# Side-chain swaps in a nanobody against a Microbacterium BetR domain

The target, a BetR domain-containing protein from Microbacterium, poses a mixed chemical problem. Its largely helical site sets small alanines and larger hydrophobic residues beside arginines and histidines, so a binder must cover nonpolar surface while accommodating charged and polar groups.

Target sequence: MDINSERRVAANVAALISTHPLTTVAQAADMREEDLNARLHGHASFTVNDLVRVGGFLRLPAAQFMEGLTA

Starting nanobody (VHH): QVQLVESGGGLVQAGGSLKVSCAASGRTSGILIMAWFRQAPGKEREFVSGIDVFGKTEYADSVKGRFTISRDNTKNTVSLQMDSLKPEDTAVYYCAALRMLLDSFSDPDDYDYWGQGTQVTVSS

In silico complex, binder last:
């Protein structure tokens, strides 16, 4: 996945989780808060499993985080 | 397709207070950072303060303890409360917005959208 796609995914995740505490989202994604923060800031990539776990917390399909990638 | 409109500028005496606000309209979902910059005549635009959707704030050293940034996510509005104003705070204050999270909010070249600016004048 290229860097622009990774940044788009991170921005989509950030927008959708913005009403929740990061600690809560990190726990739901089975990671430390600093690891989630690194992914959100583009310093690490979200895996498919990460996106499925965040999506499960939000009750959204993981595909929703892929908005704009096919364009 | 995001428009930023500043308001609340004006003339105030040194030691006084002002609140400037910035309202975002258009495709505002996905704006992750909003910030204030300012530019005095003959000077470069400088960072004042920024806030992200998670509430993380950053302030320029020259305004720490005097200025407070806040964001109303339901209205896509950011405000800057400016207390203990000094003549050196005189500038046009610009709102800026960005669709990415960054570690530092202070680089104007990172921002996608800019407002028209509002004049703040602090008389001695």
């Amino acid at each position: 996945m290229d860097i622009n796609s990774e940044r788009r995914v991170a921005a989509n995740v950030a927008a959708l989780i913005s009403t929740h505490p990061l600690t809560t989202v990190a726990q739901a994604a089975d990671m430390r808060e600093e690891d989630l923060n690194a992914r959100l800031h583009g310093h690490a990539s979200f895996t498919v499993n990460d996106l499925v776990r965040v999506g499960g917390f939000l009750r959204l399909p993981a595909a929703q985080f892929m908005e704009g990638l096919t364009a | 397709q995001v428009q930023l409109v500043e308001s609340g500028g004006g003339l105030v005496q040194a030691g006084g207070s002002l609140k400037v606000s910035c309202a975002a309209s258009g495709r505002t979902s996905g704006i992750l950072i909003m910030a204030w910059f300012r530019q005095a005549p003959g000077k470069e635009r400088e960072f004042v303060s920024g806030i992200d959707v998670f509430g993380k704030t950053e302030y320029a050293d020259s305004v720490k303890g005097r200025f407070t940034i806040s964001r109303d996510n339901t209205k896509n509005t950011v405000s800057l409360q400016m207390d203990s104003l000094k003549p050196e705070d005189t500038a046009v204050y610009y709102c800026a917005a960005l669709r990415m999270l960054l570690d530092s909010f202070s680089d104007p070249d990172d921002y996608d959208y800019w407002g028209q600016g509002t004049q703040v004048t602090v008389s001695s």

All structures and binding effects here are computational predictions, with no experimental measurement behind them. Residues are numbered sequentially along each chain, without an antibody numbering scheme. Each round makes swaps in the baseline, the best binder so far, and is compared with it.

## 1. p.Phe54Asp and p.Leu102Thr

In silico, this variant's affinity falls far below the baseline's, and no reliable pose emerges. The binder's CDR2 Phe54 normally covers target Ala14, Ile17, Ser18, Leu22 and Leu40, whereas CDR3 Leu102 only grazes target His41. Placing a carboxylate on that mostly nonpolar patch is the likelier cause, although the swaps are not separated.

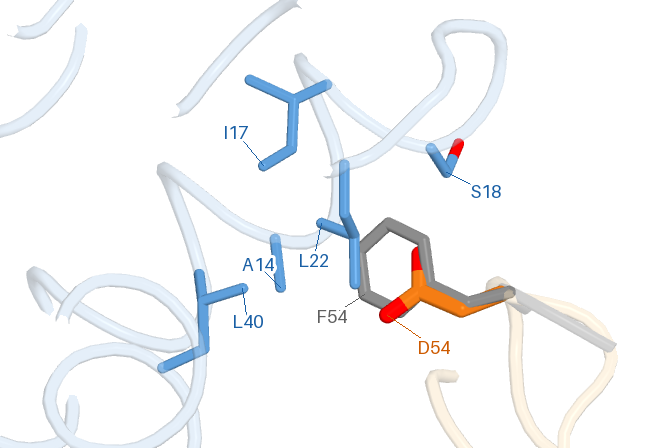
The p.Phe54Asp variant is laid onto the earlier pose near Ala14, Ile17, Leu22 and Leu40, with the old side chain gray, the new one orange and target residues blue. Throughout, dashed lines are the polar contacts of just the one model drawn; the description keeps to bonds found in a majority of the models.

## 2. p.Met100Tyr

Were the binder to take on p.Met100Tyr, the predicted result would be improved binding. In CDR3, methionine contacts only target Arg7, while tyrosine lies against Arg7, Arg8 and Ala11 and hydrogen-bonds to Arg8. A broad ring with a polar tip plausibly suits these arginines. The variant becomes the baseline.

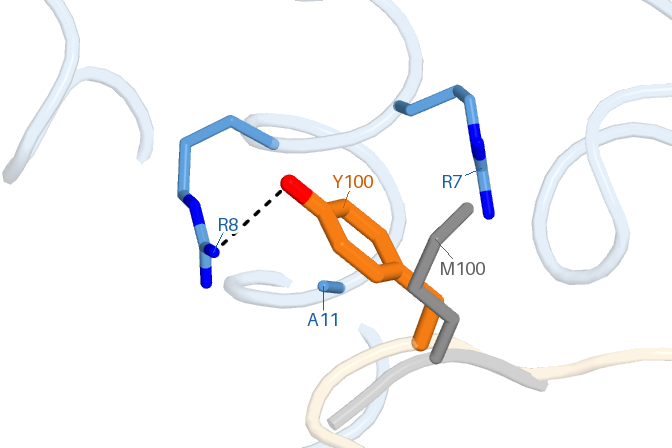
The p.Met100Tyr swap beside target Arg7, Arg8 and Ala11.

## 3. p.Gly30Lys

The short version for p.Gly30Lys: essentially no change in predicted binding. CDR1 Gly30 skims target Ala15, and lysine instead forms a salt bridge with target Glu67. The cost of desolvating and ordering a flexible, charged side chain may cancel the gain. Glycine stays.

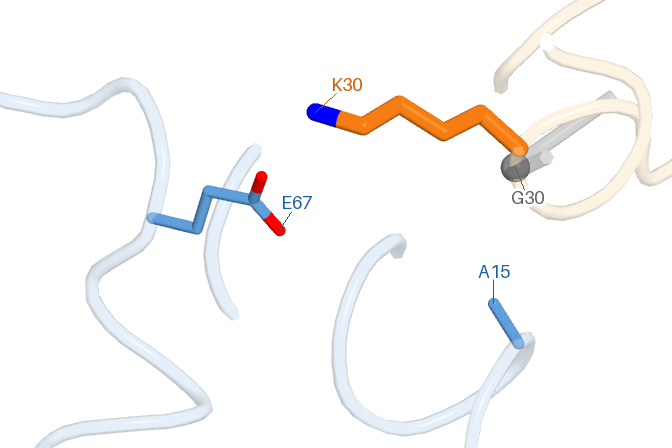
The p.Gly30Lys swap with target Ala15 and Glu67.

## 4. p.Arg99Asp and p.Leu101Met

Once these CDR3 swaps are made, the modelled interaction is strengthened. Binder Arg99 only brushes target Arg8 and Ala11, whereas aspartate forms a salt bridge with Arg8. Met101 retains leucine's contacts with target Ala14, Leu40 and His41. Charge complementarity is an attractive explanation, but methionine may also fit better. Both swaps enter the baseline.

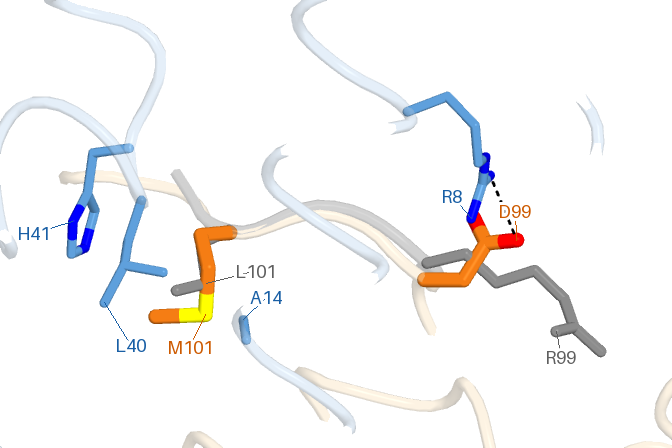
The p.Arg99Asp and p.Leu101Met swaps with target Arg8, Ala14, Leu40 and His41.

## 5. p.Val53Pro and p.Asp99Leu

Computed affinity for this pair declines sharply relative to the baseline. Leu99 gives up the salt bridge, leaving only glancing contact with target Arg8 and Ala11. Pro53 rests on target Ser18 as valine does, but its ring may constrain CDR2 next to Phe54. Either could contribute, and neither is kept.

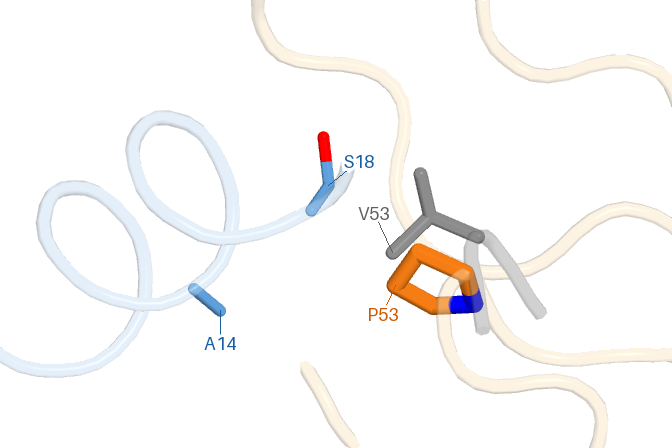
The p.Val53Pro swap beside target Ala14 and Ser18.

## 6. p.Leu32Tyr

Were the binder to adopt p.Leu32Tyr, a large loss of binding would be expected. CDR1 Leu32 nestles against target Ala11, Ala14 and Ala15, and with tyrosine the complex cannot be placed confidently. These alanines allow a close approach to the helix, probably too close for a bulky ring. Leucine stays.

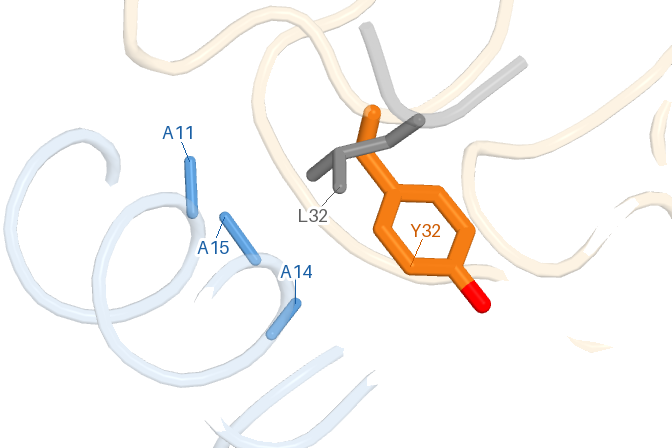
The p.Leu32Tyr swap with target Ala11, Ala14 and Ala15.

## 7. p.Leu102Asn and p.Asp103Glu

In brief, this CDR3 pair is predicted to weaken binding. The baseline's Leu102 now makes a backbone hydrogen bond to target His41, which disappears with asparagine. Glu103 preserves aspartate's packing and hydrogen bond with target His43 and adds contact with His41. The loop may shift enough to outweigh that addition. The baseline stands.

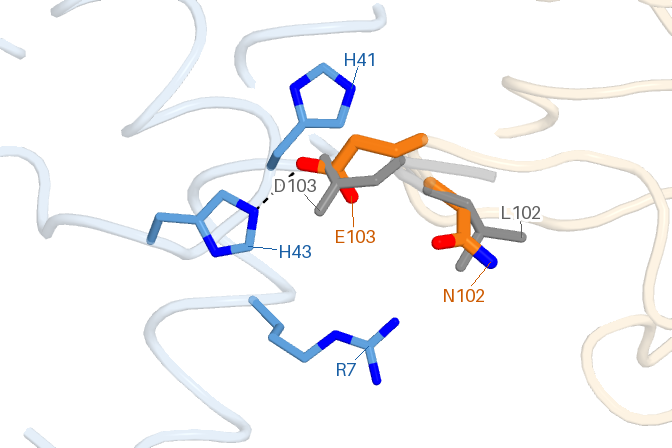
The p.Leu102Asn and p.Asp103Glu swaps near target Arg7, His41 and His43.

## 8. p.Gly30Arg and p.Ile33Val

With these CDR1 swaps in place, the predicted interaction is stronger. The contacts do not explain why. Arg30 trades glycine's faint touch on target Ala15 for a position near the like-charged target Arg8, and neither isoleucine nor valine at binder position 33 steadily contacts the target. Both swaps are carried forward.

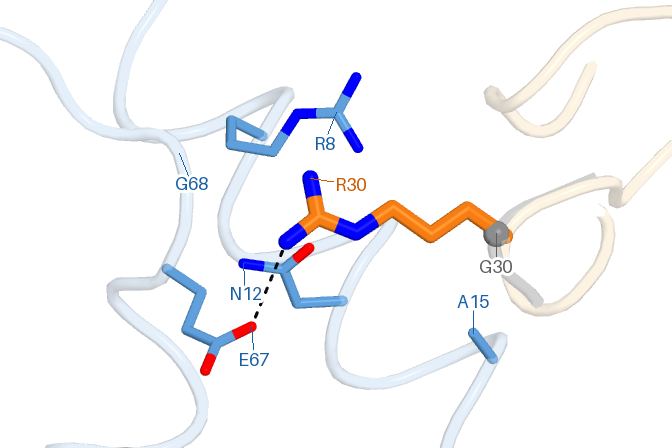
The p.Gly30Arg swap among target Arg8, Asn12, Ala15 and Glu67.

## 9. p.Arg30Gly and p.Tyr100Ser

In silico, this variant's affinity drops below the baseline's. Gly30 returns to skimming target Ala15, while Ser100 keeps none of tyrosine's contacts with target Arg7, Arg8 and Ala11. A hydroxyl without the ring apparently lacks the reach, though the reversion at position 30 may also matter. Both swaps are dropped.

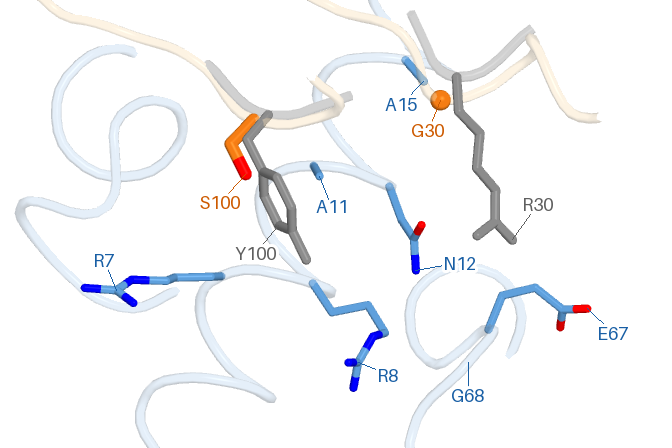
The p.Arg30Gly and p.Tyr100Ser swaps with target Arg7, Arg8, Ala11 and Ala15.

## 10. p.Ser29Tyr and p.Phe54Tyr

Were the binder to take on both tyrosines, predicted binding would weaken. In CDR1, Tyr29 adds only a light touch on target Glu67 to serine's on Ala15. Tyr54 hydrogen-bonds to the backbone of target Ala14 and still packs against Ala14, Ser18 and Leu22, but loses Ile17 and Leu40.

Binder Leu102 also loses its hydrogen bond to target His41, and Asp103 its packing on His43. The hydroxyl at position 54 may displace the ring and disturb the wider fit. Neither swap is retained.

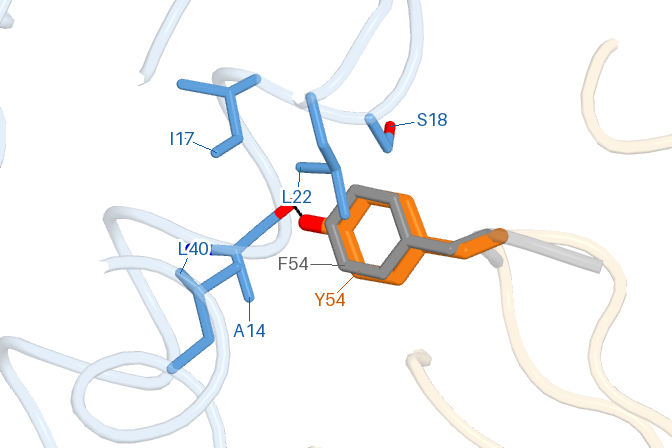
The p.Phe54Tyr swap with target Ala14, Ile17, Ser18, Leu22 and Leu40.

## 11. p.Tyr100Glu and p.Met101Leu

The short version for this pair: worse predicted binding. Glu100 forms a salt bridge with target Arg7 but surrenders tyrosine's broad packing and its hydrogen bond to Arg8. Leu101 touches the same residues as methionine, while the binder's Leu102 loses its backbone bond to target His41. One ion pair seems insufficient compensation, and the baseline holds.

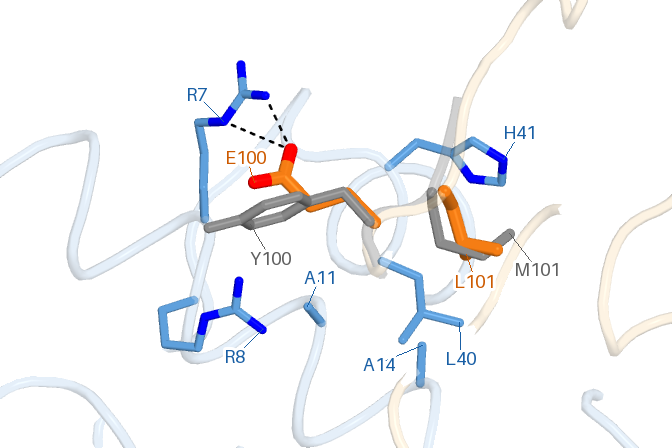
The p.Tyr100Glu and p.Met101Leu swaps with target Arg7, Arg8, Ala14, Leu40 and His41.

## 12. p.Leu32Ile and p.Met101Asn

Once these swaps are made, the modelled interaction is severely undermined, leaving no dependable pose. Both original side chains contact target Ala14. Isoleucine branches nearer the backbone than leucine and may fit the alanines poorly, while asparagine brings a short, polar group toward target Leu40. Their effects cannot be separated, and both are discarded.

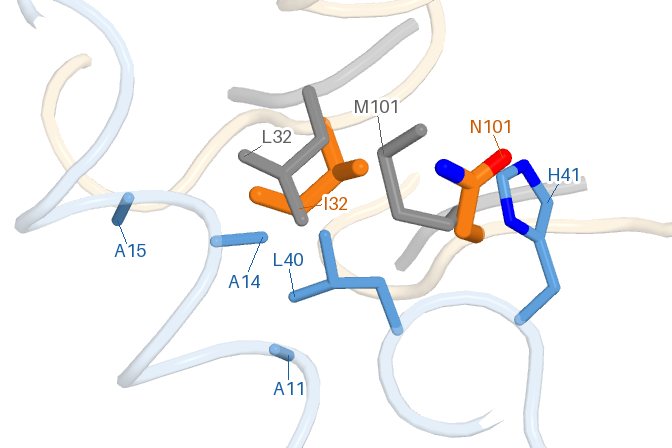
The p.Leu32Ile and p.Met101Asn swaps with target Ala11, Ala14, Ala15, Leu40 and His41.

## 13. p.Asp52Arg and p.Tyr100Glu

This variant's computed affinity declines steeply, and its placement is uncertain. Glu100 again removes the ring from target Arg7, Arg8 and Ala11, but the round 11 variant retains a pose despite that. Suspicion therefore also falls on CDR2 position 52: aspartate has no steady target contact, yet a long, oppositely charged replacement could disturb the loop. The baseline is unchanged.

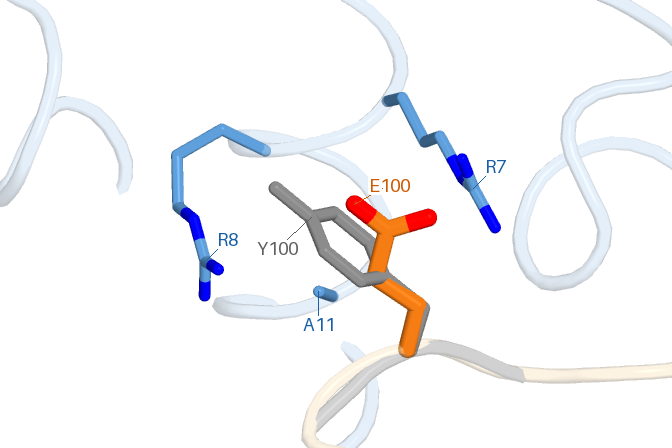
The p.Tyr100Glu variant laid onto the earlier pose beside target Arg7, Arg8 and Ala11.

## 14. p.Arg30Lys and p.Tyr100Gly

Were the binder to acquire this pair, the expected result would be much weaker binding. Lys30 remains near target Arg8 and gains a hydrogen bond to Asn12 and a salt bridge with Glu67. Gly100 loses all steady contact and may loosen CDR3. The new polar links apparently cannot replace tyrosine, and neither swap is kept.

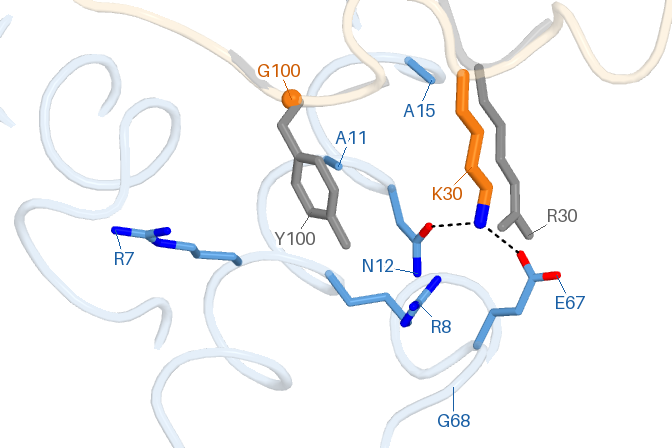
The p.Arg30Lys and p.Tyr100Gly swaps with target Arg7, Arg8, Ala11, Asn12 and Glu67.

## 15. p.Leu102Gly and p.Asp103Val

In short, these swaps are expected to make binding far worse. Gly102 loses the backbone bond to target His41, and Val103 abandons His43, merely grazing Arg7. Binder Asp52 gains a hydrogen bond to His41, but Tyr100 leaves target Ala11 and Met101 leaves Ala14. This suggests that the altered stretch normally helps seat CDR3. The baseline remains.

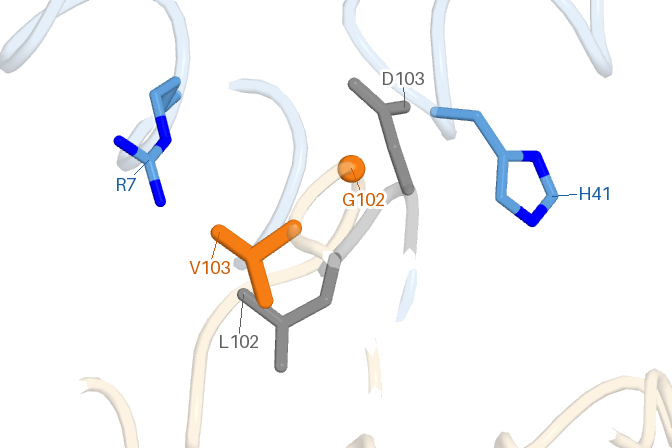
The p.Leu102Gly and p.Asp103Val swaps near target Arg7 and His41, with the old binder laid onto the new pose.

## 16. p.Ser29Ala and p.Leu32Met

Once these CDR1 swaps are made, the predicted interaction is greatly weakened. Ala29 loses only serine's marginal touch on target Ala15, whereas Met32 keeps Ala15 but loses Ala11 and Ala14. The missing leucine shape is the more plausible cause, since methionine is also hydrophobic. Both swaps are set aside.

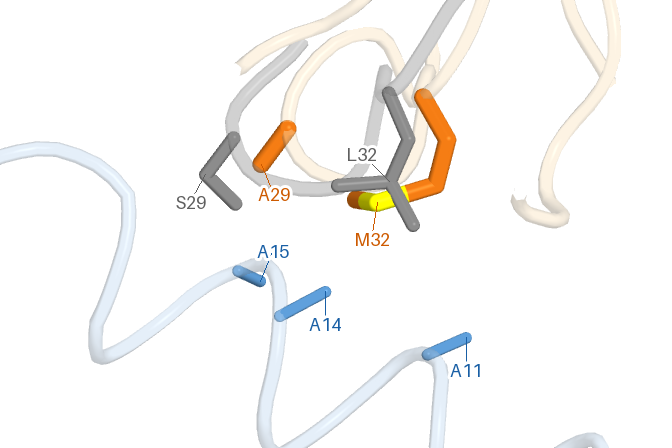
The p.Ser29Ala and p.Leu32Met swaps with target Ala11, Ala14 and Ala15.

## The final design and what the target favors

The best design comes from round 8 and carries p.Gly30Arg, p.Ile33Val, p.Arg99Asp, p.Met100Tyr and p.Leu101Met. It is predicted to bind far better than the starting nanobody, with a confidently modelled interface.

Final sequence: QVQLVESGGGLVQAGGSLKVSCAASGRTSRILVMAWFRQAPGKEREFVSGIDVFGKTEYADSVKGRFTISRDNTKNTVSLQMDSLKPEDTAVYYCAALDYMLDSFSDPDDYDYWGQGTQVTVSS

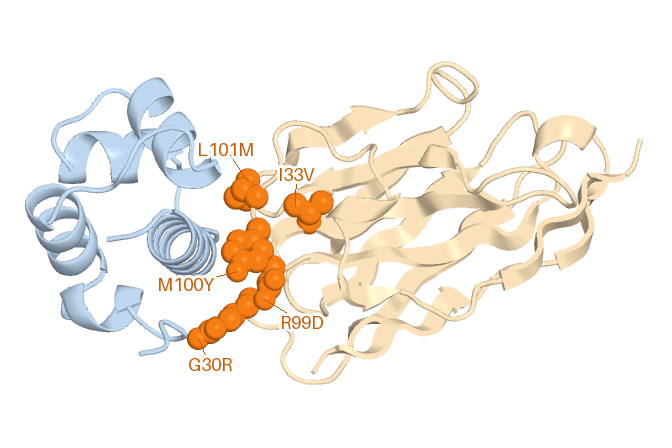
The final complex, with the target pale blue, the binder pale orange and side chains that differ from the start as orange spheres.

The predictions favor well-fitted nonpolar side chains at the center: binder Leu32 on target Ala11, Ala14 and Ala15, Phe54 on the patch around Ile17, Leu22 and Leu40, and Met101 against Ala14, Leu40 and His41.

At the target's Arg7 and Arg8, they favor a hydrogen-bonding aromatic at binder position 100, with an acid at 99 to pair with Arg8. At the histidines, they favor keeping the binder's Leu102 backbone bond to His41 and its short Asp103 against His43. Binder Arg30 and Val33 are favored as a pair, for unclear reasons.

The predictions argue against reshaping Leu32, adding polarity at binder positions 54 or 101, and shrinking or charging position 100, though most of this evidence comes from paired swaps. Extra salt bridges and hydrogen bonds are not favored when they come at the expense of established packing.